Antibody variants against a phosphopantetheine-binding protein

The target is a phosphopantetheine-binding protein: MNSPWDPRFEALMRAALRLLEPDEPLLPDLPTTDYGLDSLAMVELLLGIEETYGIWIPDDVVEPGLFATPEMLWNTVAELCGSDSSSMT

The starting antibody Fv, numbered sequentially along each chain, is: VH: EVQLVQSGAEVKKPGASVKVSCKASGYTFTKHIHHWVRQAPGQGLEWIGGIYPGDGGTKYRQKFQGRVTMTADTSTSTVYMELSSLRSEDTAVYYCARLSSLGSGGYYSFVLGVWGQGTLVTVSS VL: DVQVTQSPSSLSASVGDRVTITCRSSQSSPFVDSPSLLSWYLHKPGKAPQLLIYEASTRASGVPDRFSGSGSGTDFTLTISSLQPEDFATYYCMQMWSGIPTFGQGTKVEIK

Structure prediction before any mutation:
Amino acid sequence: MNSPWDPRFEALMRAALRLLEPDEPLLPDLPTTDYGLDSLAMVELLLGIEETYGIWIPDDVVEPGLFATPEMLWNTVAELCGSDSSSMT
Amino acid sequence: EVQLVQSGAEVKKPGASVKVSCKASGYTFTKHIHHWVRQAPGQGLEWIGGIYPGDGGTKYRQKFQGRVTMTADTSTSTVYMELSSLRSEDTAVYYCARLSSLGSGGYYSFVLGVWGQGTLVTVSS
Amino acid sequence: DVQVTQSPSSLSASVGDRVTITCRSSQSSPFVDSPSLLSWYLHKPGKAPQLLIYEASTRASGVPDRFSGSGSGTDFTLTISSLQPEDFATYYCMQMWSGIPTFGQGTKVEIK
């Protein structure tokens, strides 16, 4: 039941996924394009992540598959910031 | 063991350049952002800039723009900071630090968790 | 332009004293009730800085229970409940913003 990411990432994802209902769980493998993630939302999501987490996202990690699921995006963000034990589990 | 080891102390004259090295070990070097921070005598910690070795991308504090260059050598897992046109006020201990992610209770925080031992740079006539 | 201001700049204290250091940031977190990007560091001459507190209130691994952090928004506090001889050092808060760490000016804790 607990998300693999913190509440701030969840809020950013829900703002970007217009078709996700408020009471619907944000699943790690959720197919984001089926839930309304478009190119503008992707840009806004990246900017929100950079501001929220105090990082920059290098160009070489912004690949077509980065946004495919919430888990893929989160794992990339966590890895950029030196979480070699990125699970933090 | 995650570790950052810096080059030794330097003595320079005004107008010269200095290049400080910081060798990383114990982690995947290219996947982490590295920062440089200095402390001048009687002053606090001051951020200089950062580098991502994966693509060589950099950000510099505005006051150092044009005088600082940060580079990374992925074959040796080493980041470098070069400061040019040195002045006496550049006398400081220079630290490299790695951005680290720590989490508890479902939250993540991004901190400077791993530090090099520091490199004293003295600028005097 | 993010600014981070610590108070006081220095203080004198005895072993066993309770010490309080404050940190104010010119910018608040976009998440009103989450102080998530503020951390505290200890720095002694000749040593590297050491992380004490992250996420405003969480102690880093190996940091004694006498260190505690609190606060949210723009106002944060580090408290040392019973000062020990090894705690005489300079303390810094730091806030991350858009990939940029910004340090407070430091608070030097000296033996009285």

None of these antibodies has been made or assayed, so every structure and binding effect is a prediction.

Problem: The starting design has no reliable pose from which to read contacts. What do heavy Y108I and F110T, both in CDR-H3, do?

Solution: Predicted affinity is far higher, and this variant becomes the parent, the design on which further mutations are made. The heavy I108 backbone hydrogen-bonds to target D6 and R8, while its side chain meets Y53, W74 and C81. Heavy T110 bonds to the target Y53 backbone and touches C81. Smaller side chains may let the loop settle, though neither mutation can be credited alone.

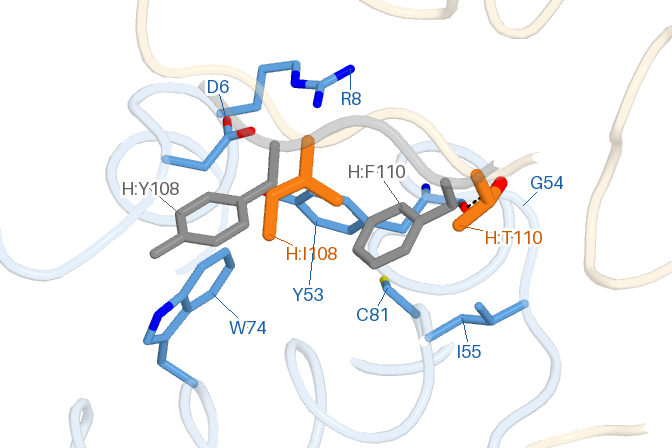
Heavy Y108I and F110T near target D6, R8, Y53, W74 and C81, with old side chains gray, new ones orange and target residues blue. Here and below, any dashes link polar atoms that lie close in one sampled model; only those that persist from model to model count as bonds in the text.

Problem: Light F31 in CDR-L1 lies against target R8, A11, L12 and T52, and light G99 in CDR-L3 pairs its backbone with target G54 and I55. How do light F31Q and G99S fare?

Solution: The variant is a poorer predicted binder and is set aside. Glutamine touches target R8 and hydrogen-bonds to T52 but leaves the nonpolar A11 and L12. Serine touches target I55 and W56 without glycine's backbone bonds. Either loss could be responsible.

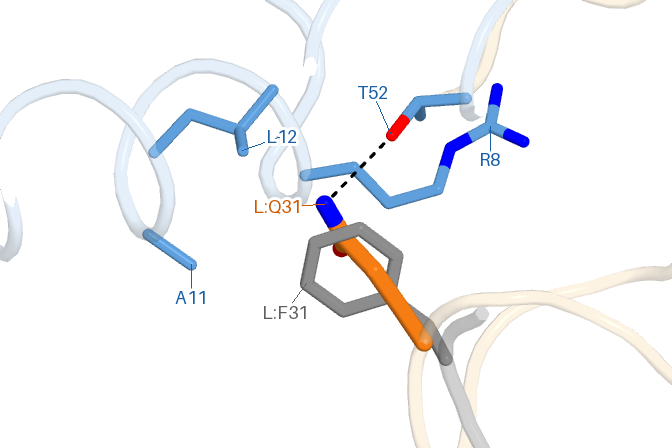
Light F31Q beside target R8, A11, L12 and T52.

Problem: Heavy Y52 in CDR-H2 rests on target P58 and L80. What follows from heavy Y52N?

Solution: The modelled interface deteriorates sharply, so tyrosine stays. Asparagine only grazes target W56, P58 and L80, and heavy D55 loses its bonds to the target backbone. A short amide probably cannot cover this nonpolar patch.

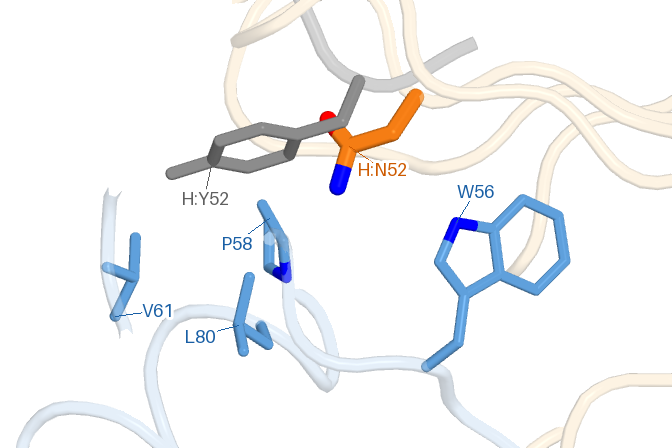
Heavy Y52N with target W56, P58, V61 and L80.

Problem: Light M96 in CDR-L3 sits against target G54. What does light M96L do?

Solution: It is expected to help and joins the parent. Leucine hardly reaches target G54, and heavy-chain contacts shift around target C81 and S83. These changes do not clearly explain the gain.

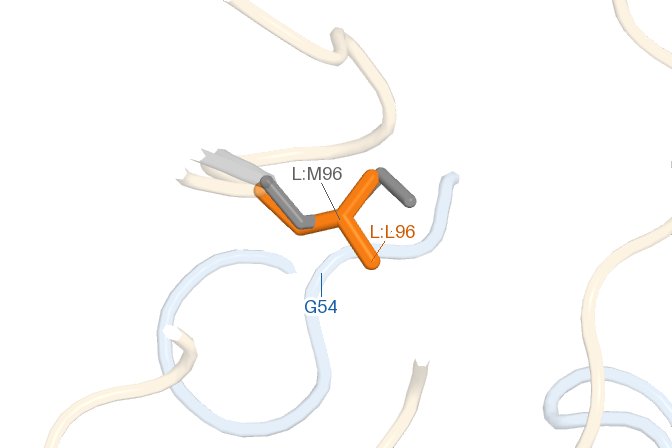
Light M96L beside target G54.

Problem: Heavy D55 in CDR-H2 hydrogen-bonds to the target D59 backbone and touches the similarly charged D60. How does heavy D55S compare?

Solution: Predicted affinity is much lower, and aspartate remains. Serine bonds to target D60, but the D59 bond disappears, as do the links from heavy R98 to target G82 and D84. Aspartate's anchoring appears to outweigh any charge repulsion.

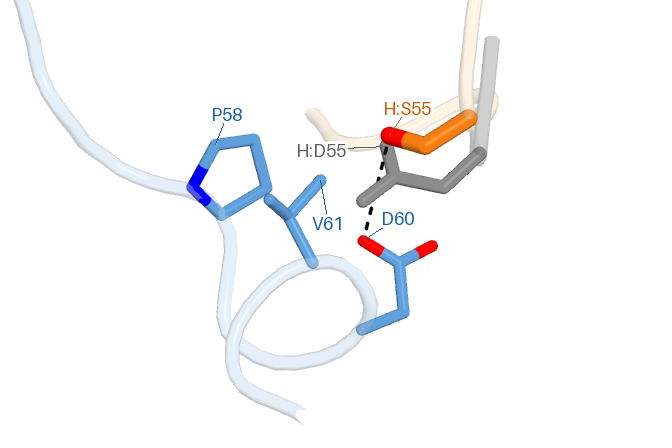
Heavy D55S near target P58, D60 and V61, with the old binder laid onto the new pose.

Problem: Heavy G113 in CDR-H3 has no consistent contact with the target. What happens with heavy G113D?

Solution: The variant is far less likely to bind, by the model, and is dropped. Aspartate finds no stable partner on the target either, while heavy D55 and R98 lose bonds to the target backbone. Glycine may permit a loop shape that a charged side chain disturbs.

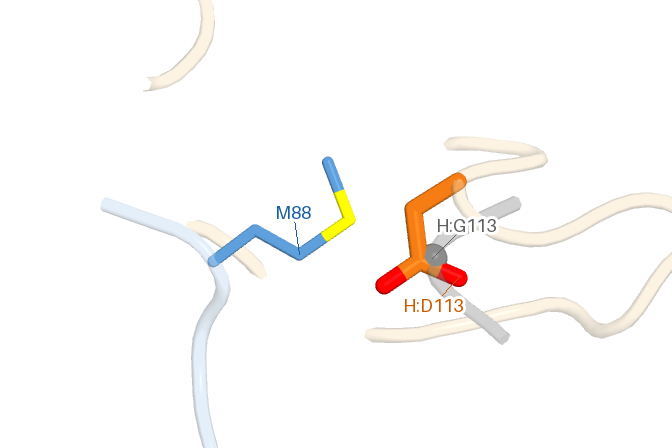
Heavy G113D with target M88.

Problem: Heavy T110 bonds to the target Y53 backbone and touches C81, while light S98 in CDR-L3 pairs backbones with target E50. What comes of heavy T110F with light S98A?

Solution: The pair is expected to hurt greatly, and neither is kept. Phenylalanine contacts target Y53, I55 and C81 but cannot make threonine's hydroxyl bond, and alanine loses the E50 pairing. Heavy R98 and S101 also lose polar contacts. The ring may displace CDR-H3, although its effect is not isolated.

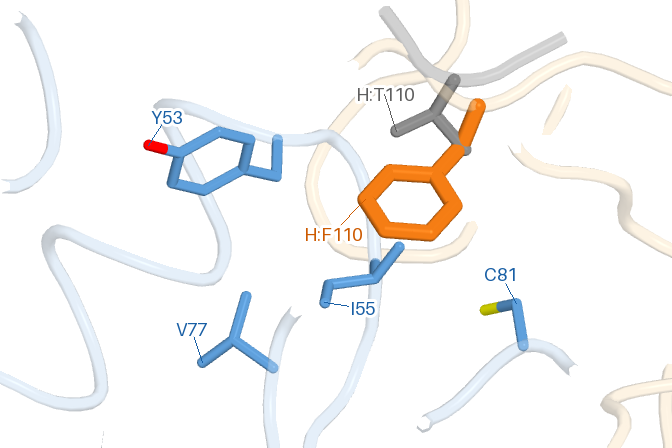
Heavy T110F among target Y53, I55, V77 and C81.

Problem: Heavy R98 in CDR-H3 forms a salt bridge with target D84 and bonds to the G82 backbone, while light S98 holds target E50. What about heavy R98H with light S98N?

Solution: This is a much poorer predicted binder, so the parent stands. Histidine, shorter and mostly neutral, makes no lasting target contact. Asparagine bonds to the target E51 backbone in place of E50. The missing salt bridge is a plausible cause, but both mutations may contribute.

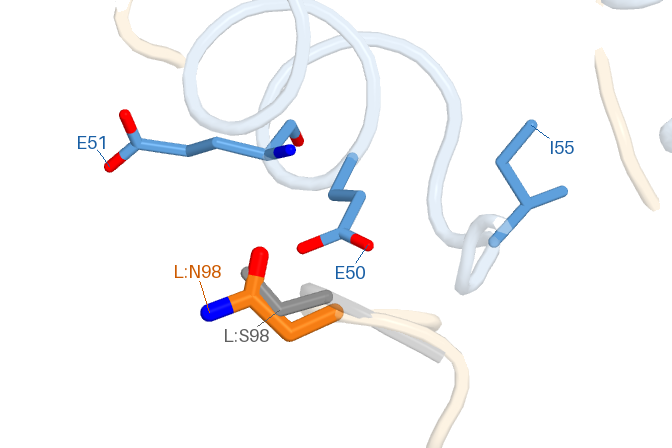
Light S98N near target E50, E51 and I55.

Problem: In CDR-H3, heavy S100 skims target C81 and G82, and heavy S104 has no regular target partner. Light E55 in CDR-L2 forms a salt bridge with target R8. How do heavy S100G, heavy S104Y and light E55Y fare?

Solution: Predicted affinity falls steeply, and all three are discarded. The variant cannot be placed reliably on the target, so its contacts are unknown. Removing the charge opposite target R8 or loosening CDR-H3 could be to blame.

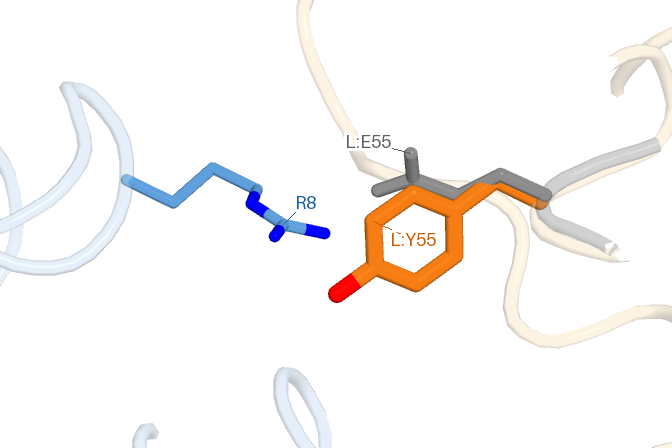
Light E55Y beside target R8, with the variant laid onto the parent's pose.

Problem: Heavy K59 in CDR-H2 lies along target W56. What is the effect of heavy K59I?

Solution: The modelled interface deteriorates markedly, and lysine is retained. Isoleucine still touches target W56, and heavy I33 gains contact with target I55, so the contacts leave this result unexplained.

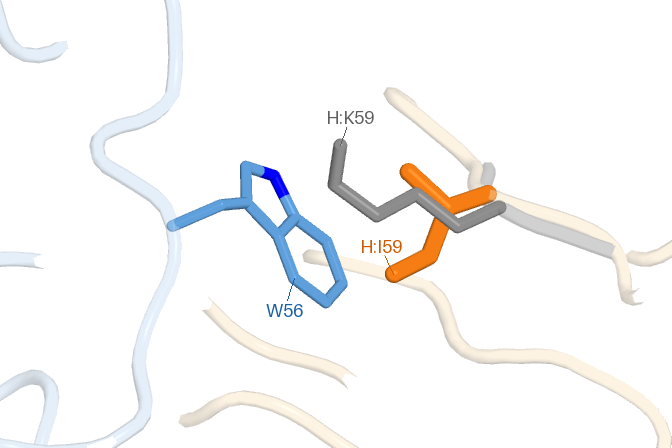
Heavy K59I beside target W56.

Problem: Heavy L99 in CDR-H3 lightly brushes target G54, I55, L80, C81 and G82. What does heavy L99Q bring?

Solution: By the model, binding is much less likely, and the parent is unchanged. Glutamine does hydrogen-bond to the target L80 backbone, but that probably fails to repay the cost of placing an amide in nonpolar surroundings.

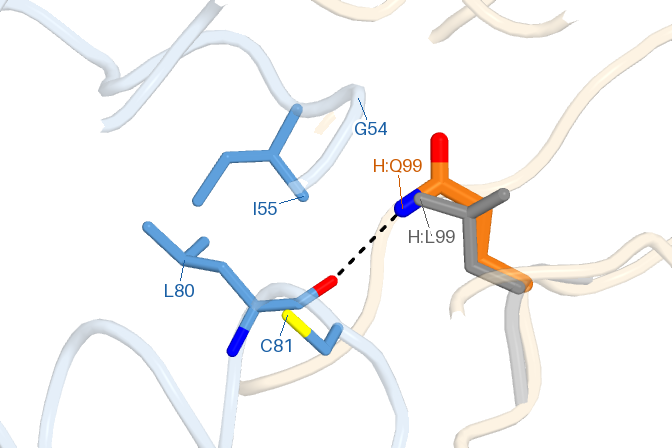
Heavy L99Q among target G54, I55, L80 and C81.

Problem: Heavy S100 skims target C81 and G82, and heavy S101 bonds to target C81 and S83. Heavy I108 bonds to target D6 and R8 and touches Y53, W74, A78 and C81. How do heavy S100K, S101F and I108F compare?

Solution: The variant is a better predicted binder and becomes the parent. Heavy K100 and F101 both pair backbones with target C81, and the F101 ring spreads over target Y53, W74 and A78. Heavy F108 engages just target D6 and W74. Aromatic coverage of this hydrophobic patch may explain the gain, which belongs to the three mutations jointly.

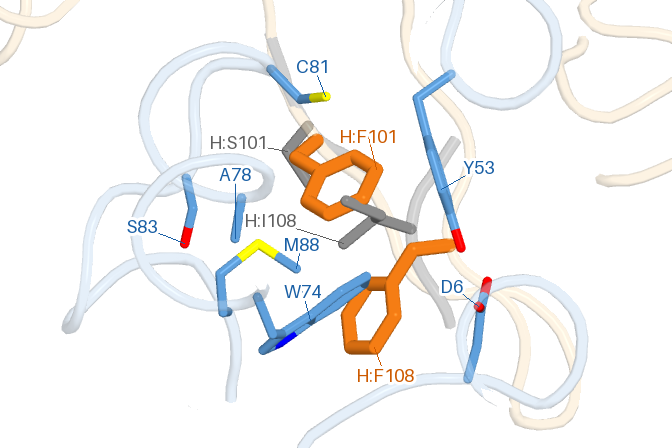
Heavy S101F and I108F with target D6, Y53, W74, A78, C81 and S83.

Problem: Heavy I33 in CDR-H1 contacts target I55, W56 and L80, heavy L99 touches target C81, and heavy F101 covers the patch around target Y53 and W74. What do heavy I33L, L99M and F101L do?

Solution: They are expected to hurt and are not adopted. Heavy L33 keeps the same partners, M99 shifts to target I55, and heavy L101 no longer reaches target Y53 or G82. Reduced coverage may matter, as may lost bonds to the target E50 and D59 backbones.

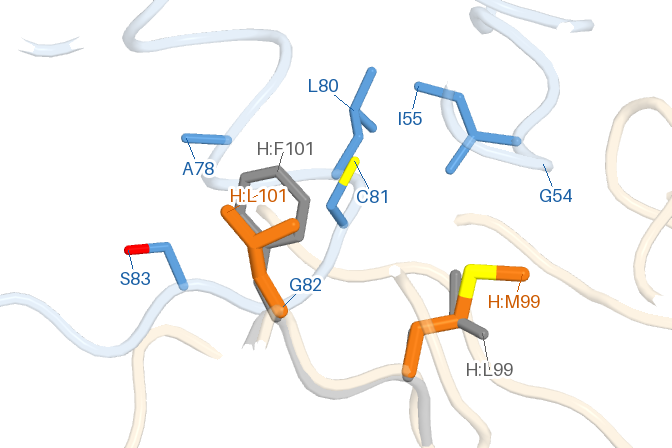
Heavy F101L and L99M near target I55, A78, C81, G82 and S83.

Problem: Heavy G50 in CDR-H2 scarcely meets target W56, and heavy F108 engages target D6 and W74. What results from heavy G50K and F108W?

Solution: Predicted affinity is lower, so both are left out. Lysine reaches target W56 and tryptophan keeps phenylalanine's contacts, but bonds to the target E50 and D59 backbones vanish. The added bulk may nudge neighbouring loops out of place.

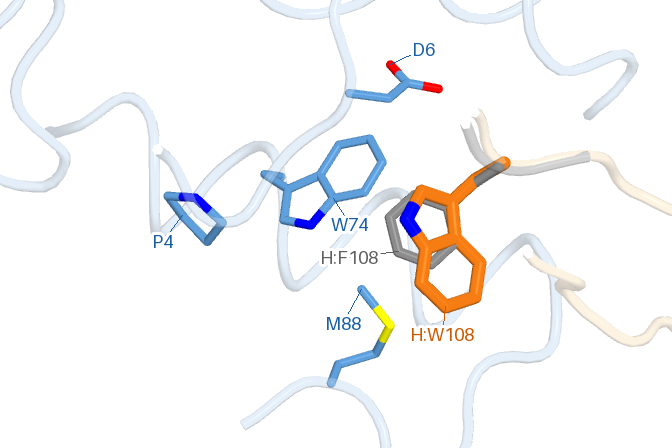
Heavy F108W with target P4, D6, W74 and M88.

Problem: Heavy D55 bonds to the target D59 and D60 backbones, heavy Y107 in CDR-H3 rests on target P7 and R8, and light L96 grazes target G54. How do heavy D55H, heavy Y107F and light L96F fare?

Solution: The modelled interface deteriorates, and the parent stays. Heavy F107 keeps tyrosine's partners and light F96 sits against target G54. Histidine bonds to target D60 but lacks the D59 bond, as serine did, and light F31 leaves target R8 and L12. These losses may explain the decline, without singling out one mutation.

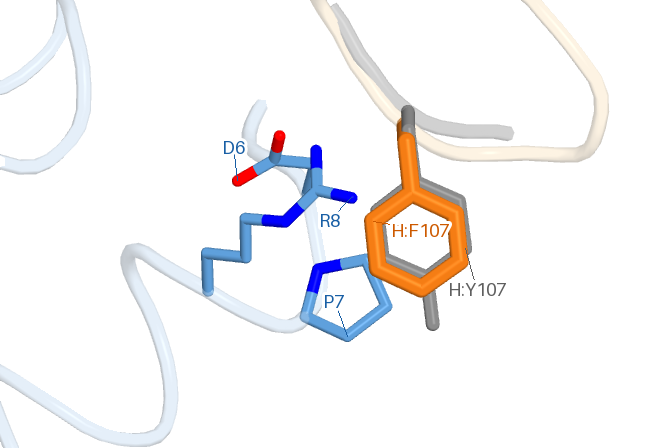
Heavy Y107F beside target D6, P7 and R8.

The best design overall carries heavy S100K, S101F, Y108F (by way of isoleucine) and F110T, plus light M96L. It is a far better predicted binder than the start, with a confidently modelled interface.

Its sequence is: VH: EVQLVQSGAEVKKPGASVKVSCKASGYTFTKHIHHWVRQAPGQGLEWIGGIYPGDGGTKYRQKFQGRVTMTADTSTSTVYMELSSLRSEDTAVYYCARLKFLGSGGYFSTVLGVWGQGTLVTVSS VL: DVQVTQSPSSLSASVGDRVTITCRSSQSSPFVDSPSLLSWYLHKPGKAPQLLIYEASTRASGVPDRFSGSGSGTDFTLTISSLQPEDFATYYCMQLWSGIPTFGQGTKVEIK

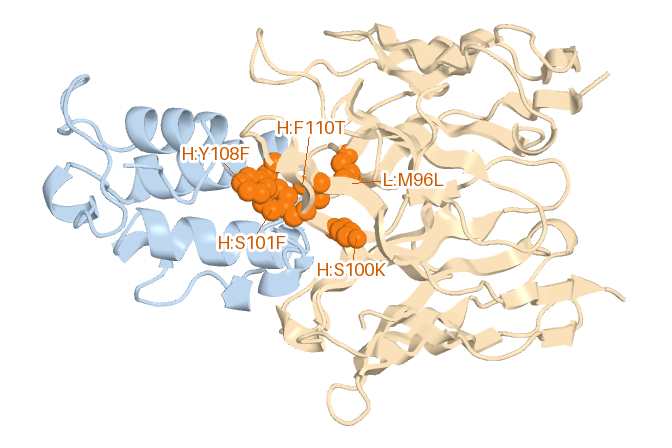
The final complex, with the target pale blue, the binder pale orange and side chains that differ from the start as orange spheres.

The predictions favor a CDR-H3 that covers target Y53, W74, A78 and C81, with phenylalanines at heavy 101 and 108 and a small hydrogen-bonding threonine at heavy 110, though this evidence comes from combined mutations. They also favor aromatic rings at heavy 52, over target P58 and L80, and at light 31, over target A11 and L12, along with leucines at heavy 99 and light 96.

The preferred polar anchors are heavy R98 opposite target D84, light E55 opposite target R8, heavy D55 on the target D59 and D60 backbones, and light S98 and G99 pairing with the target backbone at E50, G54 and I55. The predictions argue against giving up these anchors, putting a polar amide at heavy 52 or 99, placing aspartate at heavy 113, or exchanging heavy K59 for isoleucine.